# Minibinder mutations against a Chitinophaga DUF2750 domain protein

The target was the DUF2750 domain-containing protein from Chitinophaga.

Target sequence: MNEHKVQSILKLSKEERYGYFVDKIVDFEKVWGLNNDGWAILGDQENSTVMPFWPEEHFAERCISEEWKGYKPQAISLQDFLDKWLPGMEKDNRLVAVFYFPELKENIIISPQELKSAIQEGQKEYL

Starting binder sequence: SFAEWLLGYFPFVKDEGDKDRFRFIADKLTDADELSPEEIKELEKEGRELFEKNREDILAQSLNFDPEQ

Modelled complex:
Amino acid sequence: MNEHKVQSILKLSKEERYGYFVDKIVDFEKVWGLNNDGWAILGDQENSTVMPFWPEEHFAERCISEEWKGYKPQAISLQDFLDKWLPGMEKDNRLVAVFYFPELKENIIISPQELKSAIQEGQKEYL
Amino acid sequence: SFAEWLLGYFPFVKDEGDKDRFRFIADKLTDADELSPEEIKELEKEGRELFEKNREDILAQSLNFDPEQ
């Protein structure tokens, strides 16, 4: 079971989880969302629409409980994420929940442009 | 968190009374340090029940983002 890995990740700082997310999606060249004839969303206290994403399928899959009943993990290529998703979310004023965990009171929520920049920086180090 | 989940969907609830109740629950859970574990569980249960009551309206209103446009 991946529960030990989940608990280990939850003990990390926000910065460490963010770094894990960027490193893994650059390595795997894909990002995971949750879909059920539409993409999962969250909100923040300022009434922003927020979209959650995960670095690996099992992290997304474990969030499928009563809150997102019927959703399933769906992969997005990193190229599409960078070229279409993040720009489209920026245009629609949507934020990103990076590596969302339901257990966390406050998840990492940042702008699509900030995330795009971080991913592109991570790509330079990987090559 | 459960509060982040509620905050994502409450704008799409058509019934104004249920919408107000969604927001109230999310606000209470945001300040959960002042709540007992039992109070948290009851609020979360009510939030889930409100979501299920309004599921069709929420999903119909919330599913219109297309990143490939």

All structures and mutation effects described here were computed, and none was measured in an experiment.

## 1. S1N+R48G

The first candidate changed two distant binder positions. S1, at the N-terminus, made backbone hydrogen bonds with target Y100 and L104 and rested against K105. R48, in binder helix 3, formed salt bridges with target E66 and E67.

The S1N+R48G form was predicted to grip the target less tightly than the starting design, which remained the current lead. No reliable bound structure emerged. Glycine removed the positive charge facing an acidic loop and may also have loosened the helix, but the two mutations could not be judged separately.

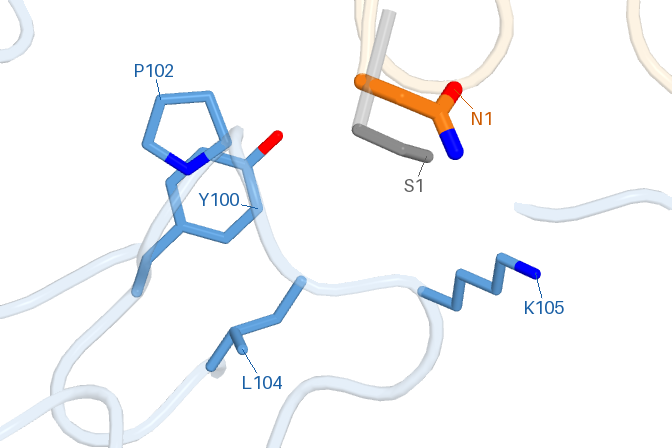
Close-up of S1N beside target Y100, P102, L104 and K105, with the old side chain gray, the new one orange and target residues blue. Dashes in these pictures mark polar contacts in a single prediction; the text counts only contacts that most of the models share.

## 2. E4Y

E4, in binder helix 1, made a backbone-to-backbone hydrogen bond with G43 on a target strand. It also hydrogen-bonded to the backbone and side chain of target N107.

There was reason to expect that E4Y made binding weaker, and it was not kept. The binder's position on the target became uncertain. One possibility is that a large, rigid ring did not fit where the two backbones approached so closely.

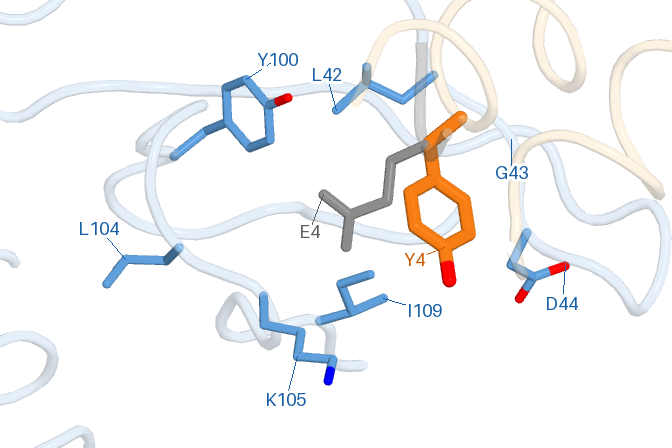
Close-up of E4Y among target L42, G43, D44, Y100, L104, K105 and I109.

## 3. F10M

This candidate replaced an aromatic ring in binder helix 1 with a flexible, nonpolar chain. The original F10 only grazed target N47.

The F10M variant showed essentially unchanged binding in the prediction, so the current lead stood. M10 grazed N47 too. Elsewhere, binder Y9 gained a hydrogen bond to target Y71, while binder S1 and T30 lost contact with target L104 and Q45, respectively. Position 10 appeared too peripheral for this exchange to matter.

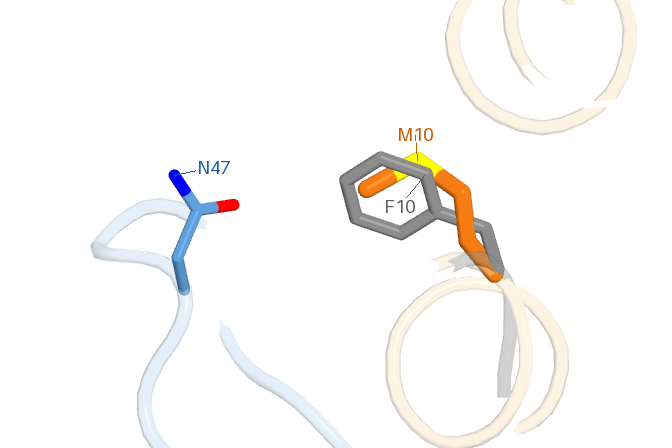
Close-up of F10M next to target N47.

## 4. R55Q+L59F

Both mutations lay in binder helix 3. R55 made marginal contact with target K69, and L59 with target Y71.

The R55Q+L59F variant was expected to keep roughly the affinity of the current lead and did not replace it. Neither new residue settled against the target, and binder L63 no longer packed on target G38. The original side chains probably contributed little in this design, and the larger ring at 59 found no partner.

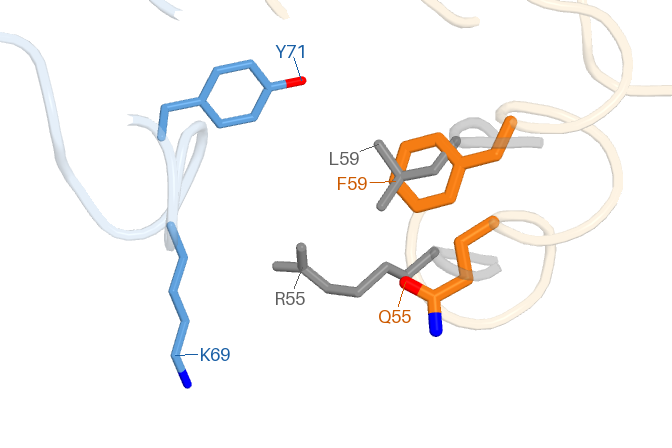
Close-up of R55Q+L59F with target K69 and Y71.

## 5. E4D+R48Q

This candidate shortened the acidic side chain of binder E4, which hydrogen-bonded to target G43 and N107. It also neutralized binder R48, the salt-bridge partner of target E66 and E67.

Owing to E4D+R48Q, the modelled complex weakened, and the pair was dropped. The model could not place the binder with confidence. Both candidates lacking R48 had fared poorly, consistent with a useful charge pairing in the starting design, but each carried another mutation that could have been responsible.

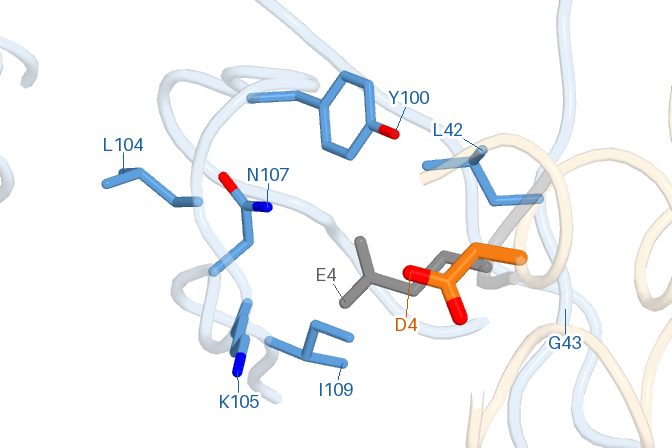
Close-up of E4D among target L42, G43, Y100, L104, K105, N107 and I109.

## 6. F12Y

F12, in binder helix 1, packed against target I41. The mutation added a hydroxyl to its ring.

The F12Y form was predicted to grip the target about as tightly as the current lead, which was retained. Y12 traded the I41 packing for a hydrogen bond to target T49. Binder E4 and R23 gained hydrogen bonds to target Y100 and the Q45 backbone, while binder S1, E4 and Y9 lost theirs to target L104, N107 and W68, respectively. The gains and losses seemed to cancel.

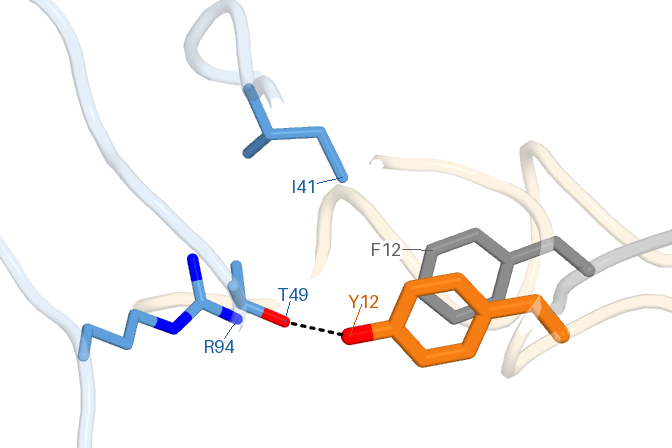
Close-up of F12Y with target I41, T49 and R94.

## 7. L63Q

L63, near the end of binder helix 3, packed on G38 in a target loop. Glutamine offered a longer, polar side chain there.

There was reason to expect that L63Q made binding much weaker, and it was set aside. No dependable binding mode was found. Because glycine has no side chain, the binder lay against bare backbone here, and glutamine may have reached too far to fit or to satisfy its amide.

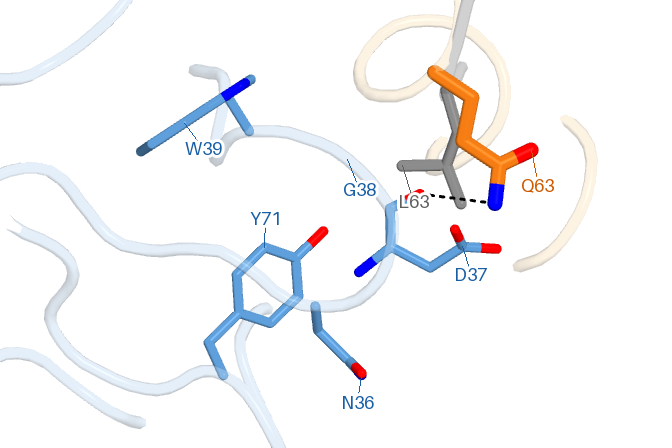
Close-up of L63Q with target N36, D37, G38, W39 and Y71.

## 8. F2L+E4R

Both mutations fell at the start of binder helix 1. F2 packed on target E67, and E4 hydrogen-bonded to target G43 and N107.

The F2L+E4R variant showed poorer predicted binding, leaving the current lead in place. Its bound arrangement was too uncertain to interpret. Leucine offered less packing surface, while arginine brought bulk and positive charge near target K105. Either could have been the cause.

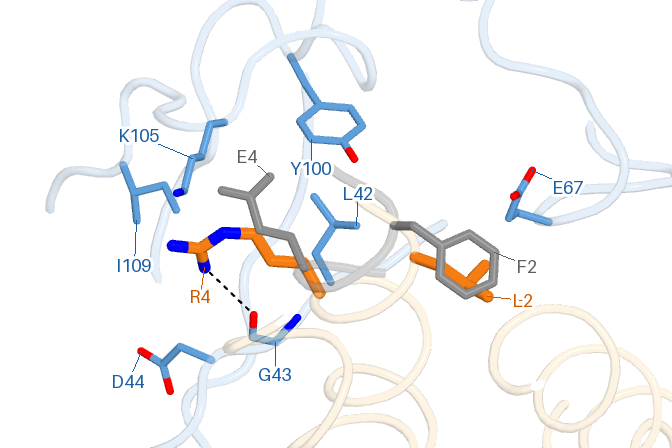
Close-up of F2L+E4R with target L42, G43, D44, E67, Y100, K105 and I109.

## 9. L63N

This candidate returned to binder L63, which rested on target G38, and substituted asparagine, an amide one carbon shorter than glutamine.

The L63N variant was expected to gain a great deal of affinity and became the current lead. N63 still packed on G38 and added a hydrogen bond to the backbone of target D37. The gain came even though binder S1, E4 and F65 lost contacts with target L104, N107 and D92, respectively. Asparagine branches at the same carbon as leucine, so it probably preserved the fit while giving the exposed backbone a polar partner. The contrast with glutamine suggested that reach was critical.

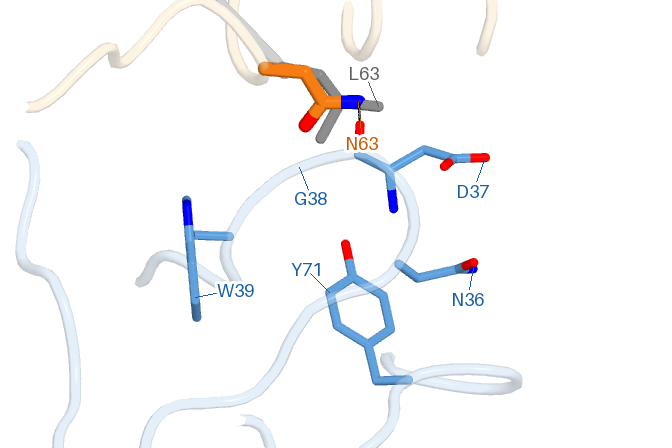
Close-up of L63N with target N36, D37, G38, W39 and Y71.

## 10. N63R

Binder N63 now packed on target G38 and hydrogen-bonded to the D37 backbone. Arginine put a long, positively charged side chain near that acidic residue.

Owing to N63R, the complex weakened sharply in the prediction, and N63 stayed. No trustworthy bound structure was obtained. Any attraction to D37 apparently did not compensate for the added length. As with glutamine, the result pointed to a site suited to compact side chains.

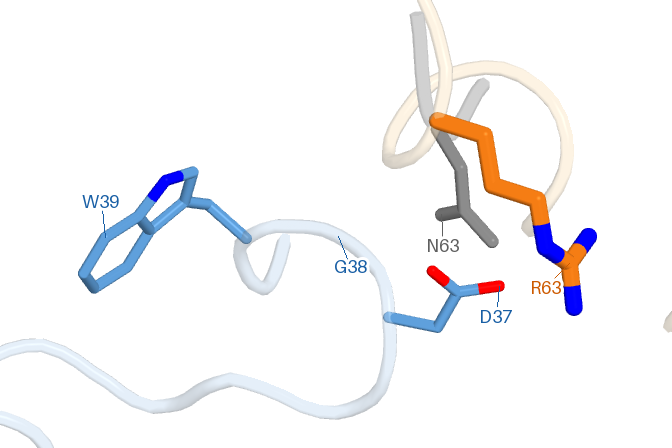
Close-up of N63R with target D37, G38 and W39.

## 11. F65W

F65, in the binder's C-terminal loop, sat in a largely nonpolar pocket formed by target M51, W85, G88, M89 and R94. The mutation enlarged its ring system.

The F65W form was predicted to grip the target more tightly and became the current lead, retaining N63. W65 packed on M51, W85, M89 and R94, gave up G88, and hydrogen-bonded to target D92. Binder E4 also regained its hydrogen bond to target N107. Tryptophan likely suited this pocket because it combined a broad hydrophobic face with a ring NH that could donate to the aspartate.

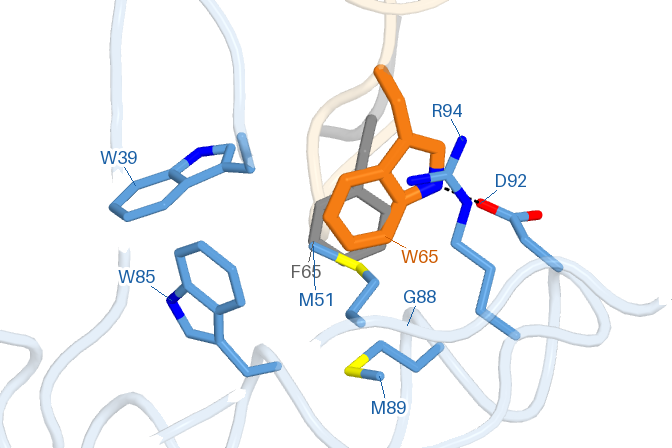
Close-up of F65W among target W39, M51, W85, G88, M89, D92 and R94.

## 12. Y9T

Y9, in binder helix 1, packed on target I41 and hydrogen-bonded to both the I41 backbone and target W68. Threonine kept a hydroxyl on a much shorter side chain.

There was reason to expect that Y9T made binding weaker, so Y9 was kept. T9 held no lasting contact with the target, and new packing between binder E4 and target N107 did not make up the loss. The tyrosine ring probably served both as a packing surface and as the spacer that brought the hydroxyl within reach.

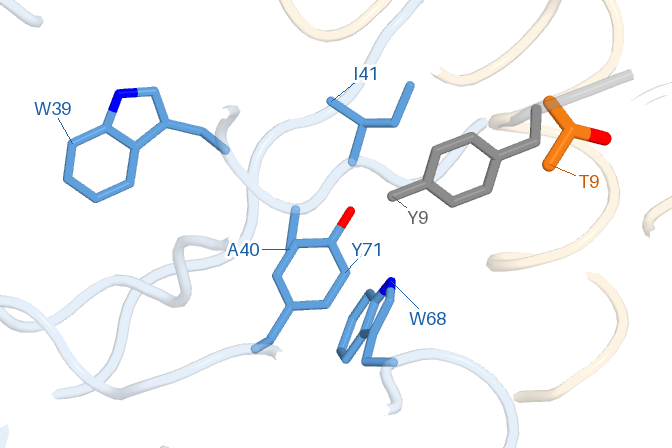
Close-up of Y9T with target W39, A40, I41, W68 and Y71.

## 13. W5I+F10Y

Both mutations lay in binder helix 1. W5 packed on target E67 and W68 and hydrogen-bonded to the E67 backbone. In the current lead, F10 packed on target N47.

The W5I+F10Y variant showed better predicted binding, and both mutations joined N63 and W65 in the current lead. I5 kept the packing on E67 and W68 without the hydrogen bond, while Y10 only brushed N47.

Elsewhere, binder D27 replaced T30 as a hydrogen-bond partner of target Q45, binder F51 packed on target E67, and binder E52 came close to the like-charged target E66. Binder E4 lost its bond to target N107, and binder R48 its salt bridge to target E67. A smaller residue at 5 may have let helix 3 settle differently against the acidic loop, but the contacts did not clearly explain the gain, and neither mutation was tested alone.

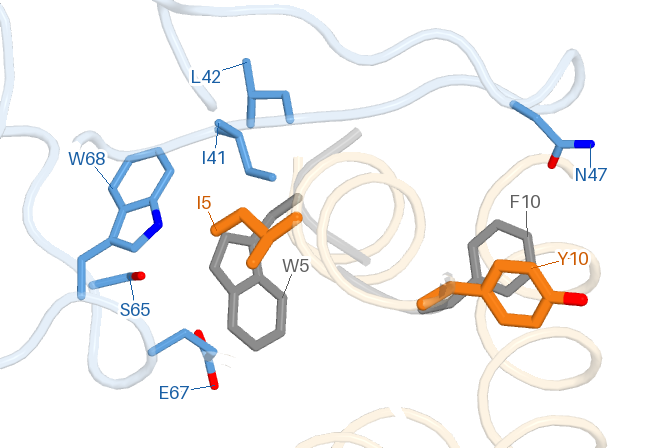
Close-up of W5I+F10Y with target I41, L42, N47, S65, E67 and W68.

## 14. R23Y+F51T

R23, in binder helix 2, hydrogen-bonded to target N47 and the Q45 backbone. F51, in binder helix 3, packed on target E67.

The R23Y+F51T variant was expected to lose much of the current lead's affinity and was not adopted. Y23 only skimmed Q45, and T51 scarcely reached E67. Binder Y9 also left target I41 for the E67 backbone, while binder F12 packed on I41 and binder R48 recovered its salt bridge with E67. Losing arginine's hydrogen-bond donors, phenylalanine's packing surface or both probably unsettled the interface.

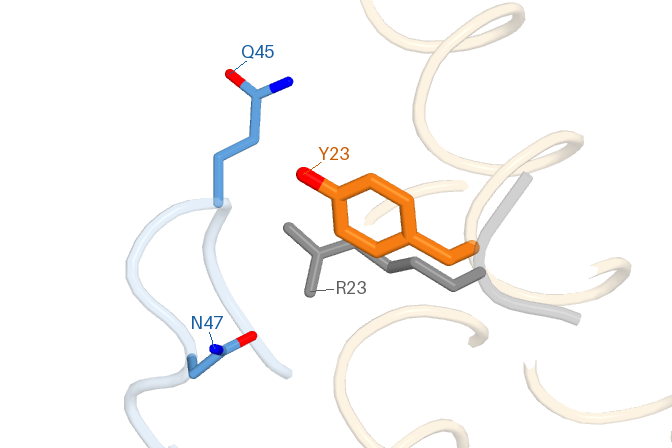
Close-up of R23Y with target Q45 and N47.

## 15. R55H+P67L

In the current lead, R55 of binder helix 3 hydrogen-bonded to the backbone of target E66 and E67. It also packed on E67 and K69, despite sharing the lysine's charge. Binder P67, in the C-terminal loop, packed on target W85.

Owing to R55H+P67L, the modelled complex weakened greatly, and the pair was discarded. H55 made no sustained contact, whereas L67 still packed on W85. Binder E52 and E68 lost their salt bridges to target K69 and K84, although binder Y9 and Y10 gained hydrogen bonds to target Y71 and N47.

Histidine was probably too short to replace arginine, and removing proline may have loosened the binder's tail, but their shares could not be separated. R55Q had been tolerated in candidate 4, when R55 was barely engaged, so any importance of this arginine likely depended on the surrounding design.

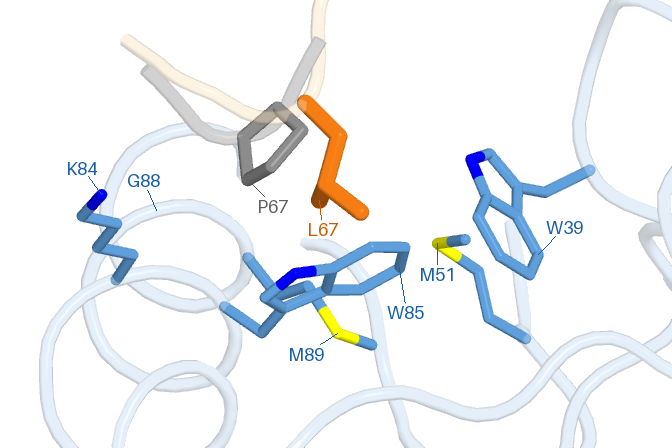
Close-up of P67L with target W39, M51, K84, W85, G88 and M89.

## 16. E4L+N64D

Binder E4 now packed on target L42 and kept its backbone hydrogen bond to target G43. N64, at the end of binder helix 3, had no consistent target contact.

The E4L+N64D form was predicted to grip the target about as tightly as the current lead, so neither mutation was carried forward. L4 reproduced the contacts of E4, and D64 remained unengaged. In this design, position 4 seemed to need backbone pairing and moderate size more than negative charge.

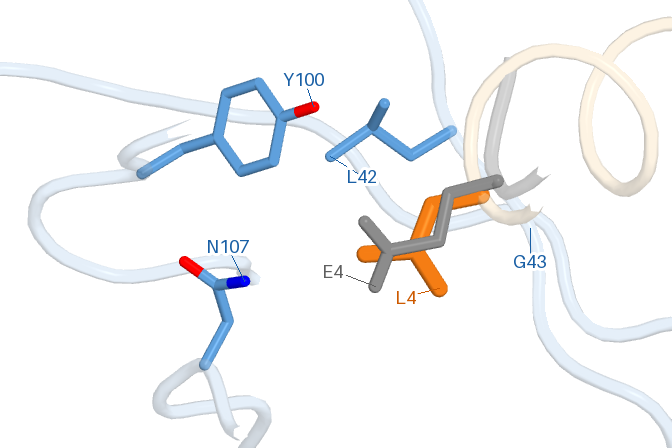
Close-up of E4L with target L42, G43, Y100 and N107.

## The final design and what the target favors

The best design was candidate 13, carrying W5I+F10Y+L63N+F65W. It had a confidently modelled interface and was predicted to bind far better than the starting design.

Final binder sequence: SFAEILLGYYPFVKDEGDKDRFRFIADKLTDADELSPEEIKELEKEGRELFEKNREDILAQSNNWDPEQ

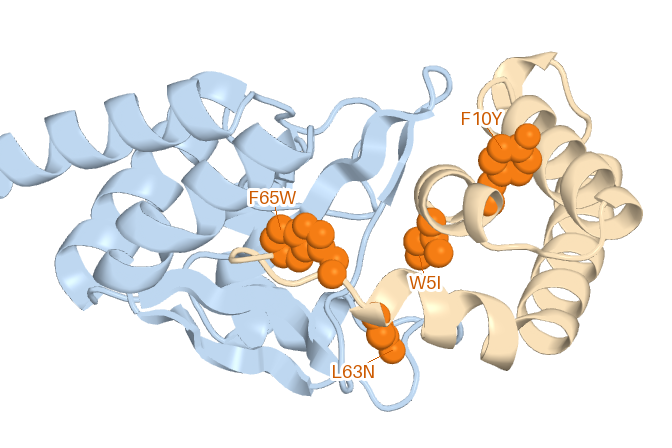
The whole final complex, with the target pale blue, the binder pale orange and side chains that differ from the start shown as orange spheres.

The predictions most clearly favored a short amide at binder position 63, against the backbone of target residues 36 to 38, where N63 hydrogen-bonded to N36 in the final model. They also favored tryptophan at 65, packing among target M51, W85, M89 and R94 and bonding to D92. In helix 1, they favored tyrosine at 9 to reach target I41 and W68. A hydrophobic side chain at 5 packed on target E67 and W68, with isoleucine favored in combination with Y10. Position 4 accepted glutamate or leucine while preserving the backbone bond to target G43.

Paired mutations gave less certain support for keeping binder R23 by target Q45 and N47, binder F51 and R55 on the target's E66 to K69 loop, and binder P67 on target W85. Positions 10, 12, 59 and 64 tolerated the substitutions tried. The predictions argued against long side chains at 63, a short one at 9 and a bulky ring at 4, and for caution in removing the arginines that hydrogen-bonded to the target's backbone.